# Editing a minibinder against a Populus DUF4371 domain-containing protein

Our target is a DUF4371 domain-containing protein from Populus.

Target sequence: MEDQMFQILRLSYDCLDDSGQQCFVYCALFDERHKIVKGVLIESFIKEGIIKEMSRQATLDNGHSILDRLENVCLLERIDGGSVVKMHDLLRDMVIQILDEYSLVTSIFINTIMHNFLNRLS

Starting binder: MTLRELRELFLREARRYGAAHLQVFSRIAFREFMEDNPGVGEDTEVTLEILFDILNRVEALVEEMRRRLR

Modelled complex:
């Protein structure tokens, strides 16, 4: 049962666009016991550049749209009438799996950046 | 290369590998580096010391997330 749910949730993550995946990963930085106000998350997405700034209202609407998509596919849980979210415990394990799967990619990423920088020096 | 150009290199390479977590960690690493070094701007020329600092920050964020999630 949990393995089937985990596979479904992983597929949902994999089907997110680039912004959605970044927003989801950013949410994993919060303590699992913390409820997070949506307004705080959206301001953080703006601060980090994960969502692009447009008019103030359009930027906020985009942020809420991304969070709604994450909630609709059960990657975030709605609390307190929908003004607050938290990450389900199983999803924290999924983020660990993603980090483990990409451990070689992380090394390649670092080496590629080093190589590009050093080549520019010569 | 300027700090702005280095940030774009990080984001471009992370995106090339489909590594959304590396994009997020890179964004955070650059912001925290600039906050810790208020005299540094986006047009600052990147030294090896700056490059290593930012790369170390990215690696530290990966390890911090692993530790917090376990």

Everything we say about binding comes from computed structures and outcomes, not from measurements.

## R27H, F52M and V62R

With R27H, F52M and V62R, the binder outperforms the starting design in silico, and we carry all three forward. In helix 3, V62 hardly reached target L99, whereas the longer arginine hydrogen-bonds to its backbone and to target S103. Binder H27 keeps a backbone bond to target E48 but loses those to Q22 and G49. M52 rests on target M114, as F52 did. The new bonds may help, but no edit is isolated.

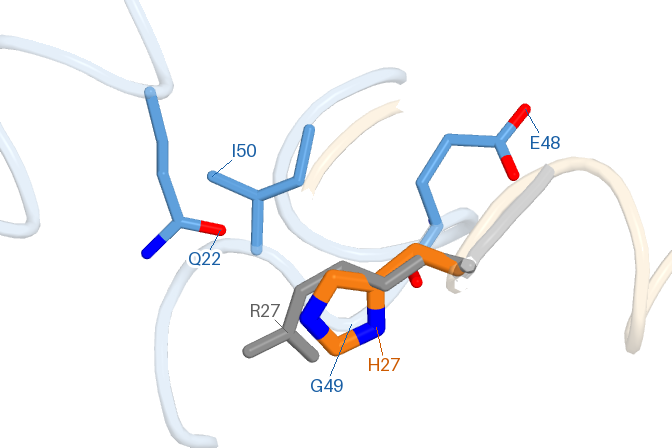
R27H near target Q22, E48, G49 and I50, with the old side chain gray, the new one orange and target residues blue. Each close-up shows one of several predicted models, with close polar atoms joined by dashes; some don't hold up in repeat predictions, and the text doesn't count them.

## Y17L, E42D, M65A and R66H

Y17L, E42D, M65A and R66H leave us level with the best design so far, so we set them aside. Binder L17 adds target F109 to its contacts, and position 42 has no steady partner. A65 gives up most of methionine's packing, and H66 loses the salt bridge to target D100. Either these changes matter little or they cancel.

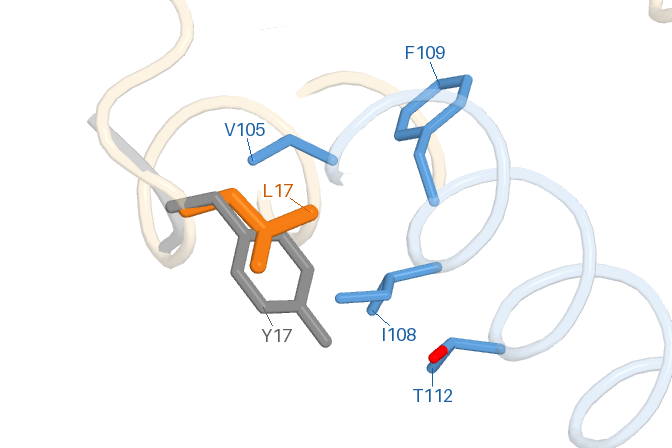
Y17L with target V105, I108, F109 and T112.

## E32Q, L48M, I54L and R70Q

Next come E32Q, L48M, I54L and R70Q, which outperform the best design so far in silico and are kept. At the start of helix 3, L48 touched only target F117; flexible methionine also reaches M114 and L118. Binder positions 32 and 54 make no lasting contact, and 70 keeps its backbone bond to target R92. Methionine is the visible change, but that doesn't make it the cause.

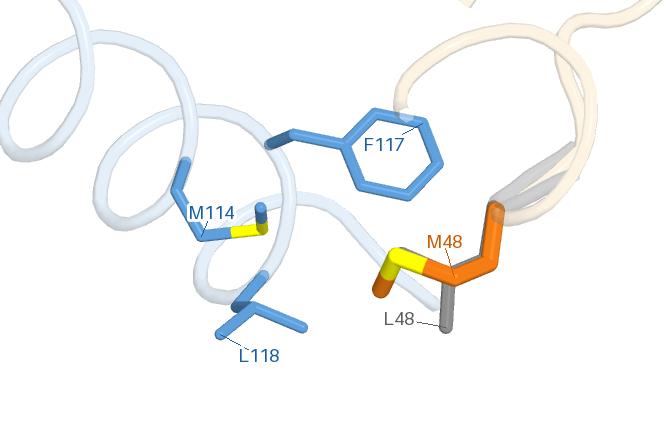
L48M with target M114, F117 and L118.

## M65A

M65A alone makes no appreciable difference, and methionine stays. It covered target V25, A28, L29, V95 and L99, while alanine only grazes L29 and L99. Binder F25 and R62 pick up packing, which may compensate. A residue with many neighbours can still be dispensable.

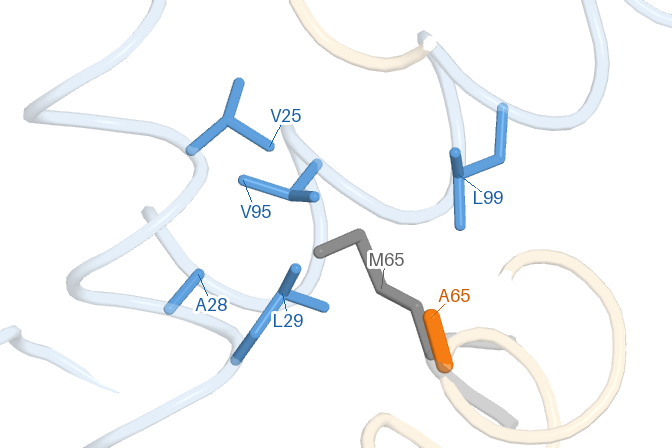
M65A with target V25, A28, L29, V95 and L99.

## Y17L, H27R and R66H

Combine Y17L, H27R and R66H, and the design underperforms the best design so far in silico. Binder L17 again gains target F109, R27 bonds to target Q22 and G49 instead of E48, and H66 trades its salt bridge with target D100 for a hydrogen bond. Y17L and R66H appeared in a neutral design earlier, so we might suspect R27, though its contacts show no obvious fault.

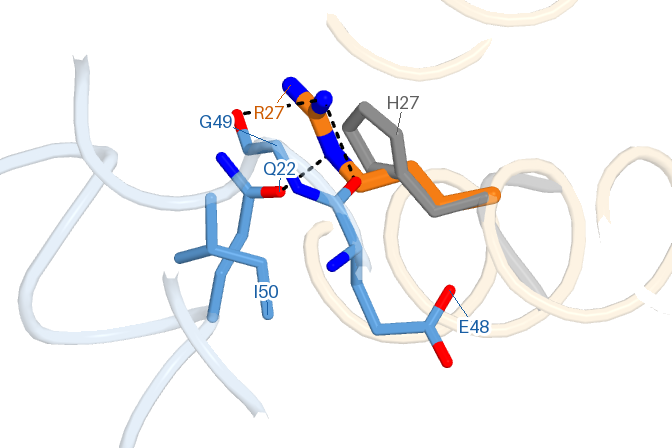
H27R with target Q22, E48, G49 and I50.

## A14G, Y17L, H21D and F33H

A14G, Y17L, H21D and F33H also underperform in silico. Binder G14 nearly lets go of target F109, and glycine tends to loosen helices. D21 loses target V25 and puts a charge beside L99 and Y102. L17 swaps target V105 for F109, while position 33 stays off the interface. We can't apportion the loss.

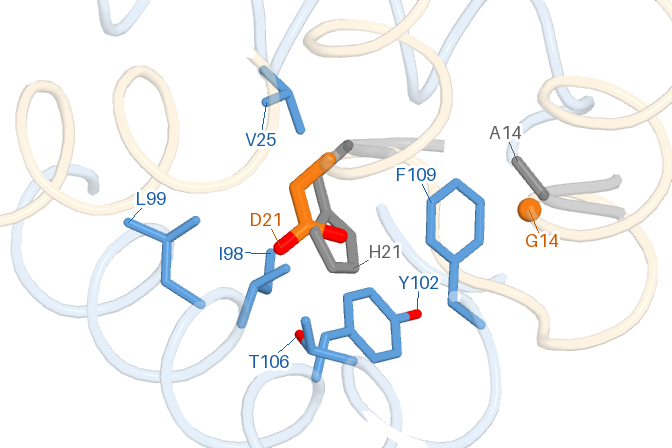
H21D and A14G with target V25, I98, L99, Y102, T106 and F109.

## E59V

The single edit E59V outperforms the best design so far in silico and takes its place. In helix 3, glutamate only brushed target T106 and I110, and valine only brushes I110. Removing a charge beside a hydrophobic surface may help, but the contacts don't explain the gain.

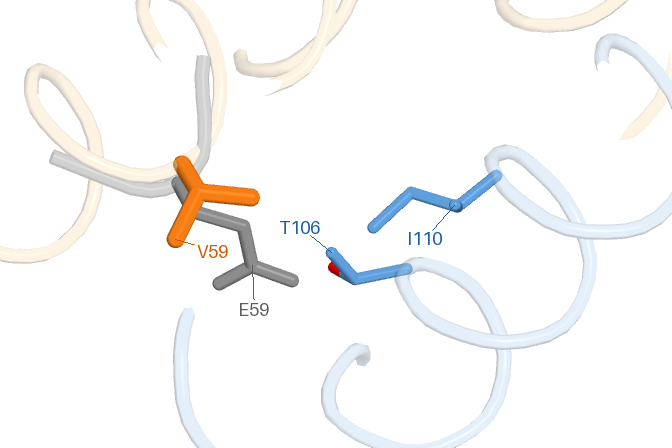
E59V with target T106 and I110.

## L22Q

L22Q underperforms in silico by a wide margin. Near the start of helix 2, leucine sat against target T106 and F109; glutamine keeps only F109. Our inference is that this spot needs a nonpolar side chain, since burying an amide means stripping away its water.

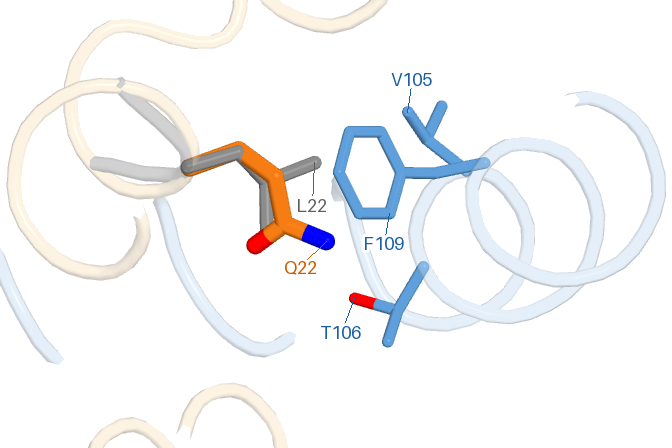
L22Q with target V105, T106 and F109.

## F10I, H27R, L51A and V59T

Together, F10I, H27R, L51A and V59T heavily underperform in silico. Binder I10 trades target I113 for T112, and A51 leaves target M114 and F117 for I113. R27 gains hydrogen bonds, and T59 just skims target T106. Binder E13 and A14 also lose target F109, so shrinking the hydrophobic side chains may unseat helix 1.

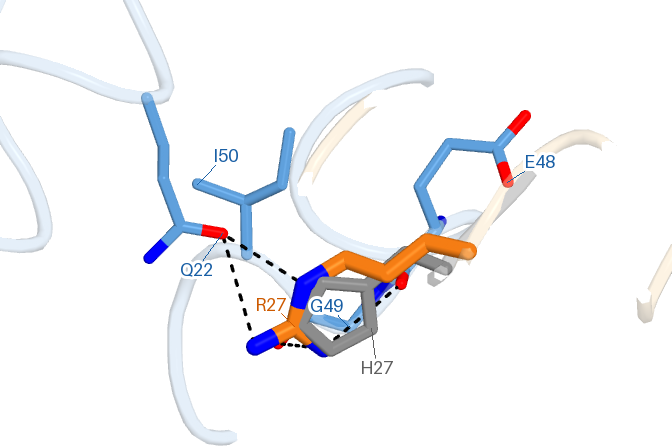
H27R with target Q22, E48, G49 and I50.

## A14D, Q23K, M48L and L55P

For A14D, Q23K, M48L and L55P, the result is severe underperformance in silico. No reliable bound structure emerges, so we have only the old contacts. A14 lay against target F109, an awkward place for a charge. Q23 bonded to target D18, and M48 covered target M114, F117 and L118. L55 met target I110 and I113 from within helix 3, which proline could break.

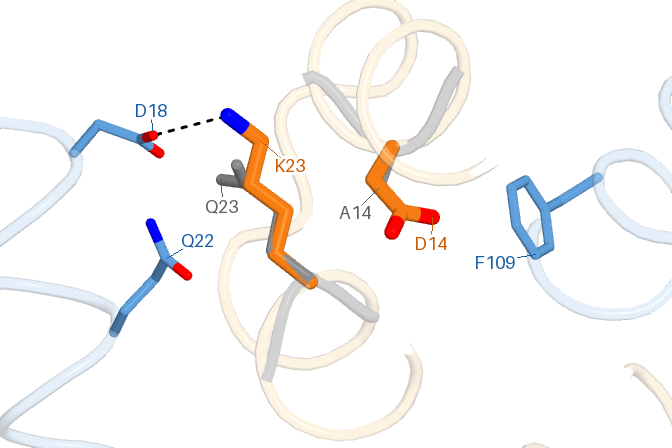
Q23K and A14D with target D18, Q22 and F109.

## M48I

M48I ties with the best design so far, and we retain methionine. Isoleucine holds target F117 but gives up M114 and L118. So methionine's extra reach seems optional, a reason not to credit it for the earlier gain.

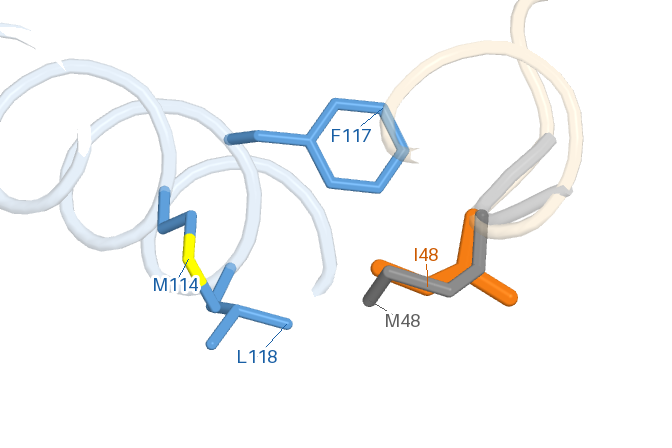
M48I with target M114, F117 and L118.

## L9P

With L9P, the design underperforms in silico. Leucine lay on target I113 and N116, and proline meets F117 instead. Proline also lacks the backbone NH that a helix uses, so it probably distorts binder helix 1.

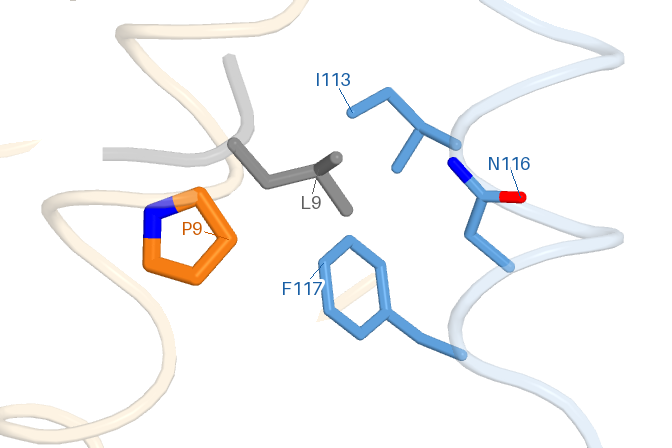
L9P with target I113, N116 and F117.

## H21Y, E49D, M65A and R66H

H21Y, E49D, M65A and R66H underperform as a group in silico. Binder Y21 keeps its packing and adds hydrogen bonds to target T106 and the Y102 backbone. D49 has no steady partner, A65 keeps only target L29, and H66 replaces its salt bridge with a hydrogen bond. Those last two edits were tolerated before, so tyrosine's bulk is a suspect, though untested alone.

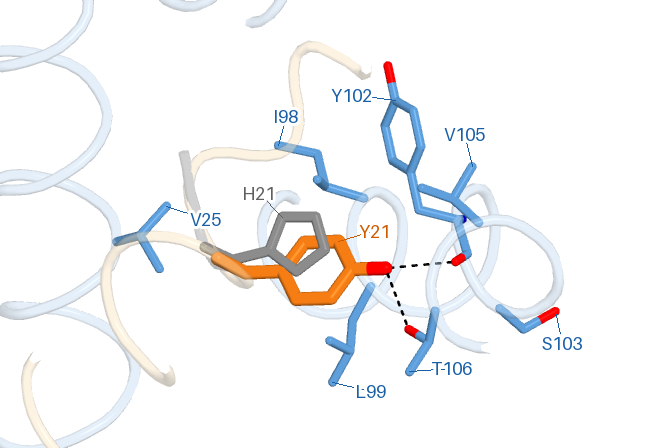
H21Y with target V25, I98, L99, Y102, S103, V105 and T106.

## L22Q, V24I and V58E

The design with L22Q, V24I and V58E greatly underperforms in silico. The binder's new glutamine scarcely meets target T106 and F109, I24 loses target V25, and E58 presses a charge against target F109. We saw that L22Q alone can produce a large drop, so the others' effects remain unclear.

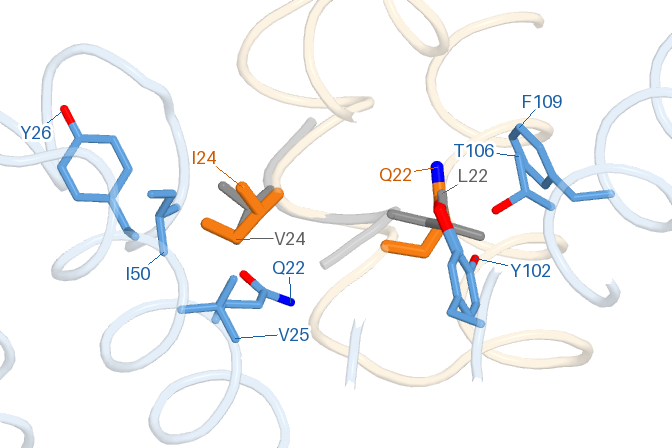
V24I and L22Q with target Q22, V25, Y26, I50, Y102, T106 and F109.

## E13Y

E13Y performs about the same as the best design so far and isn't kept. In helix 1, tyrosine retains glutamate's contacts with target F109 and T112 and adds I113. A ring suits that surface, yet the extra packing brings no clear predicted benefit.

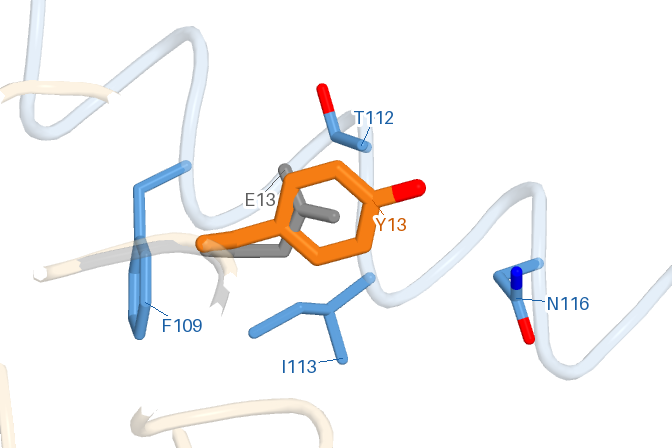
E13Y with target F109, T112, I113 and N116.

## L22N, H27R and L55S

L22N, H27R and L55S sharply underperform in silico. Binder N22 still touches target F109 and even bonds to T106, and R27 gains hydrogen bonds too. But small, polar S55 loses leucine's hold on target I110 and I113. Plausibly, polar bonds can't replace hydrophobic packing here.

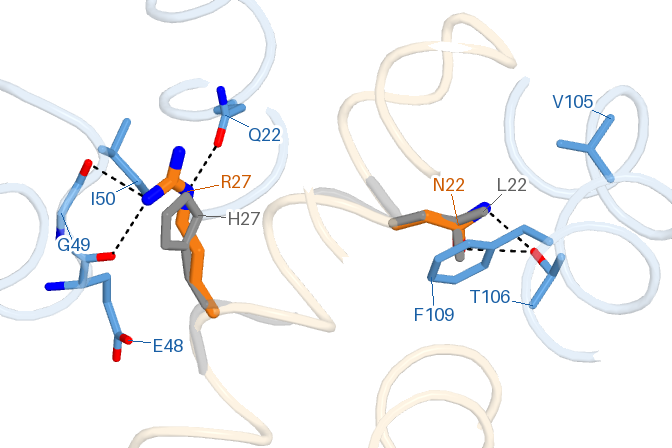
H27R and L22N with target Q22, E48, G49, I50, V105, T106 and F109.

## What this target wants

The best design overall carries R27H, E32Q, L48M, F52M, I54L, E59V, V62R and R70Q. It far outperforms the start in silico, with a confidently predicted interface.

Final binder: MTLRELRELFLREARRYGAAHLQVFSHIAFRQFMEDNPGVGEDTEVTMEILMDLLNRVVALREEMRRRLQ

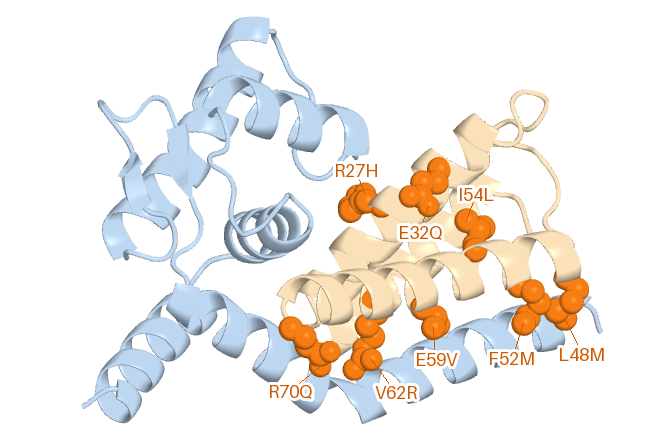
The final complex, with the target pale blue, the binder pale orange and side chains that differ from the start as orange spheres.

The predictions favor hydrophobic cover along the target helix from T106 to F117. Binder L22 is the clearest case, with L9 also supported by a single edit. F10, A14, L51 and L55 look worth keeping, though they were changed only in groups. Valine is preferred to glutamate at 59.

Elsewhere, the favored binder has H21 against target L99 and Y102, Q23 bonding to target D18, H27 at the target E48 backbone and R62 at the L99 backbone, none tested alone. Binder positions 13, 48 and 65 tolerate the individual substitutions tried.

The predictions argue against proline within helices and against polar or shrunken side chains at the main hydrophobic positions, even when new hydrogen bonds appear.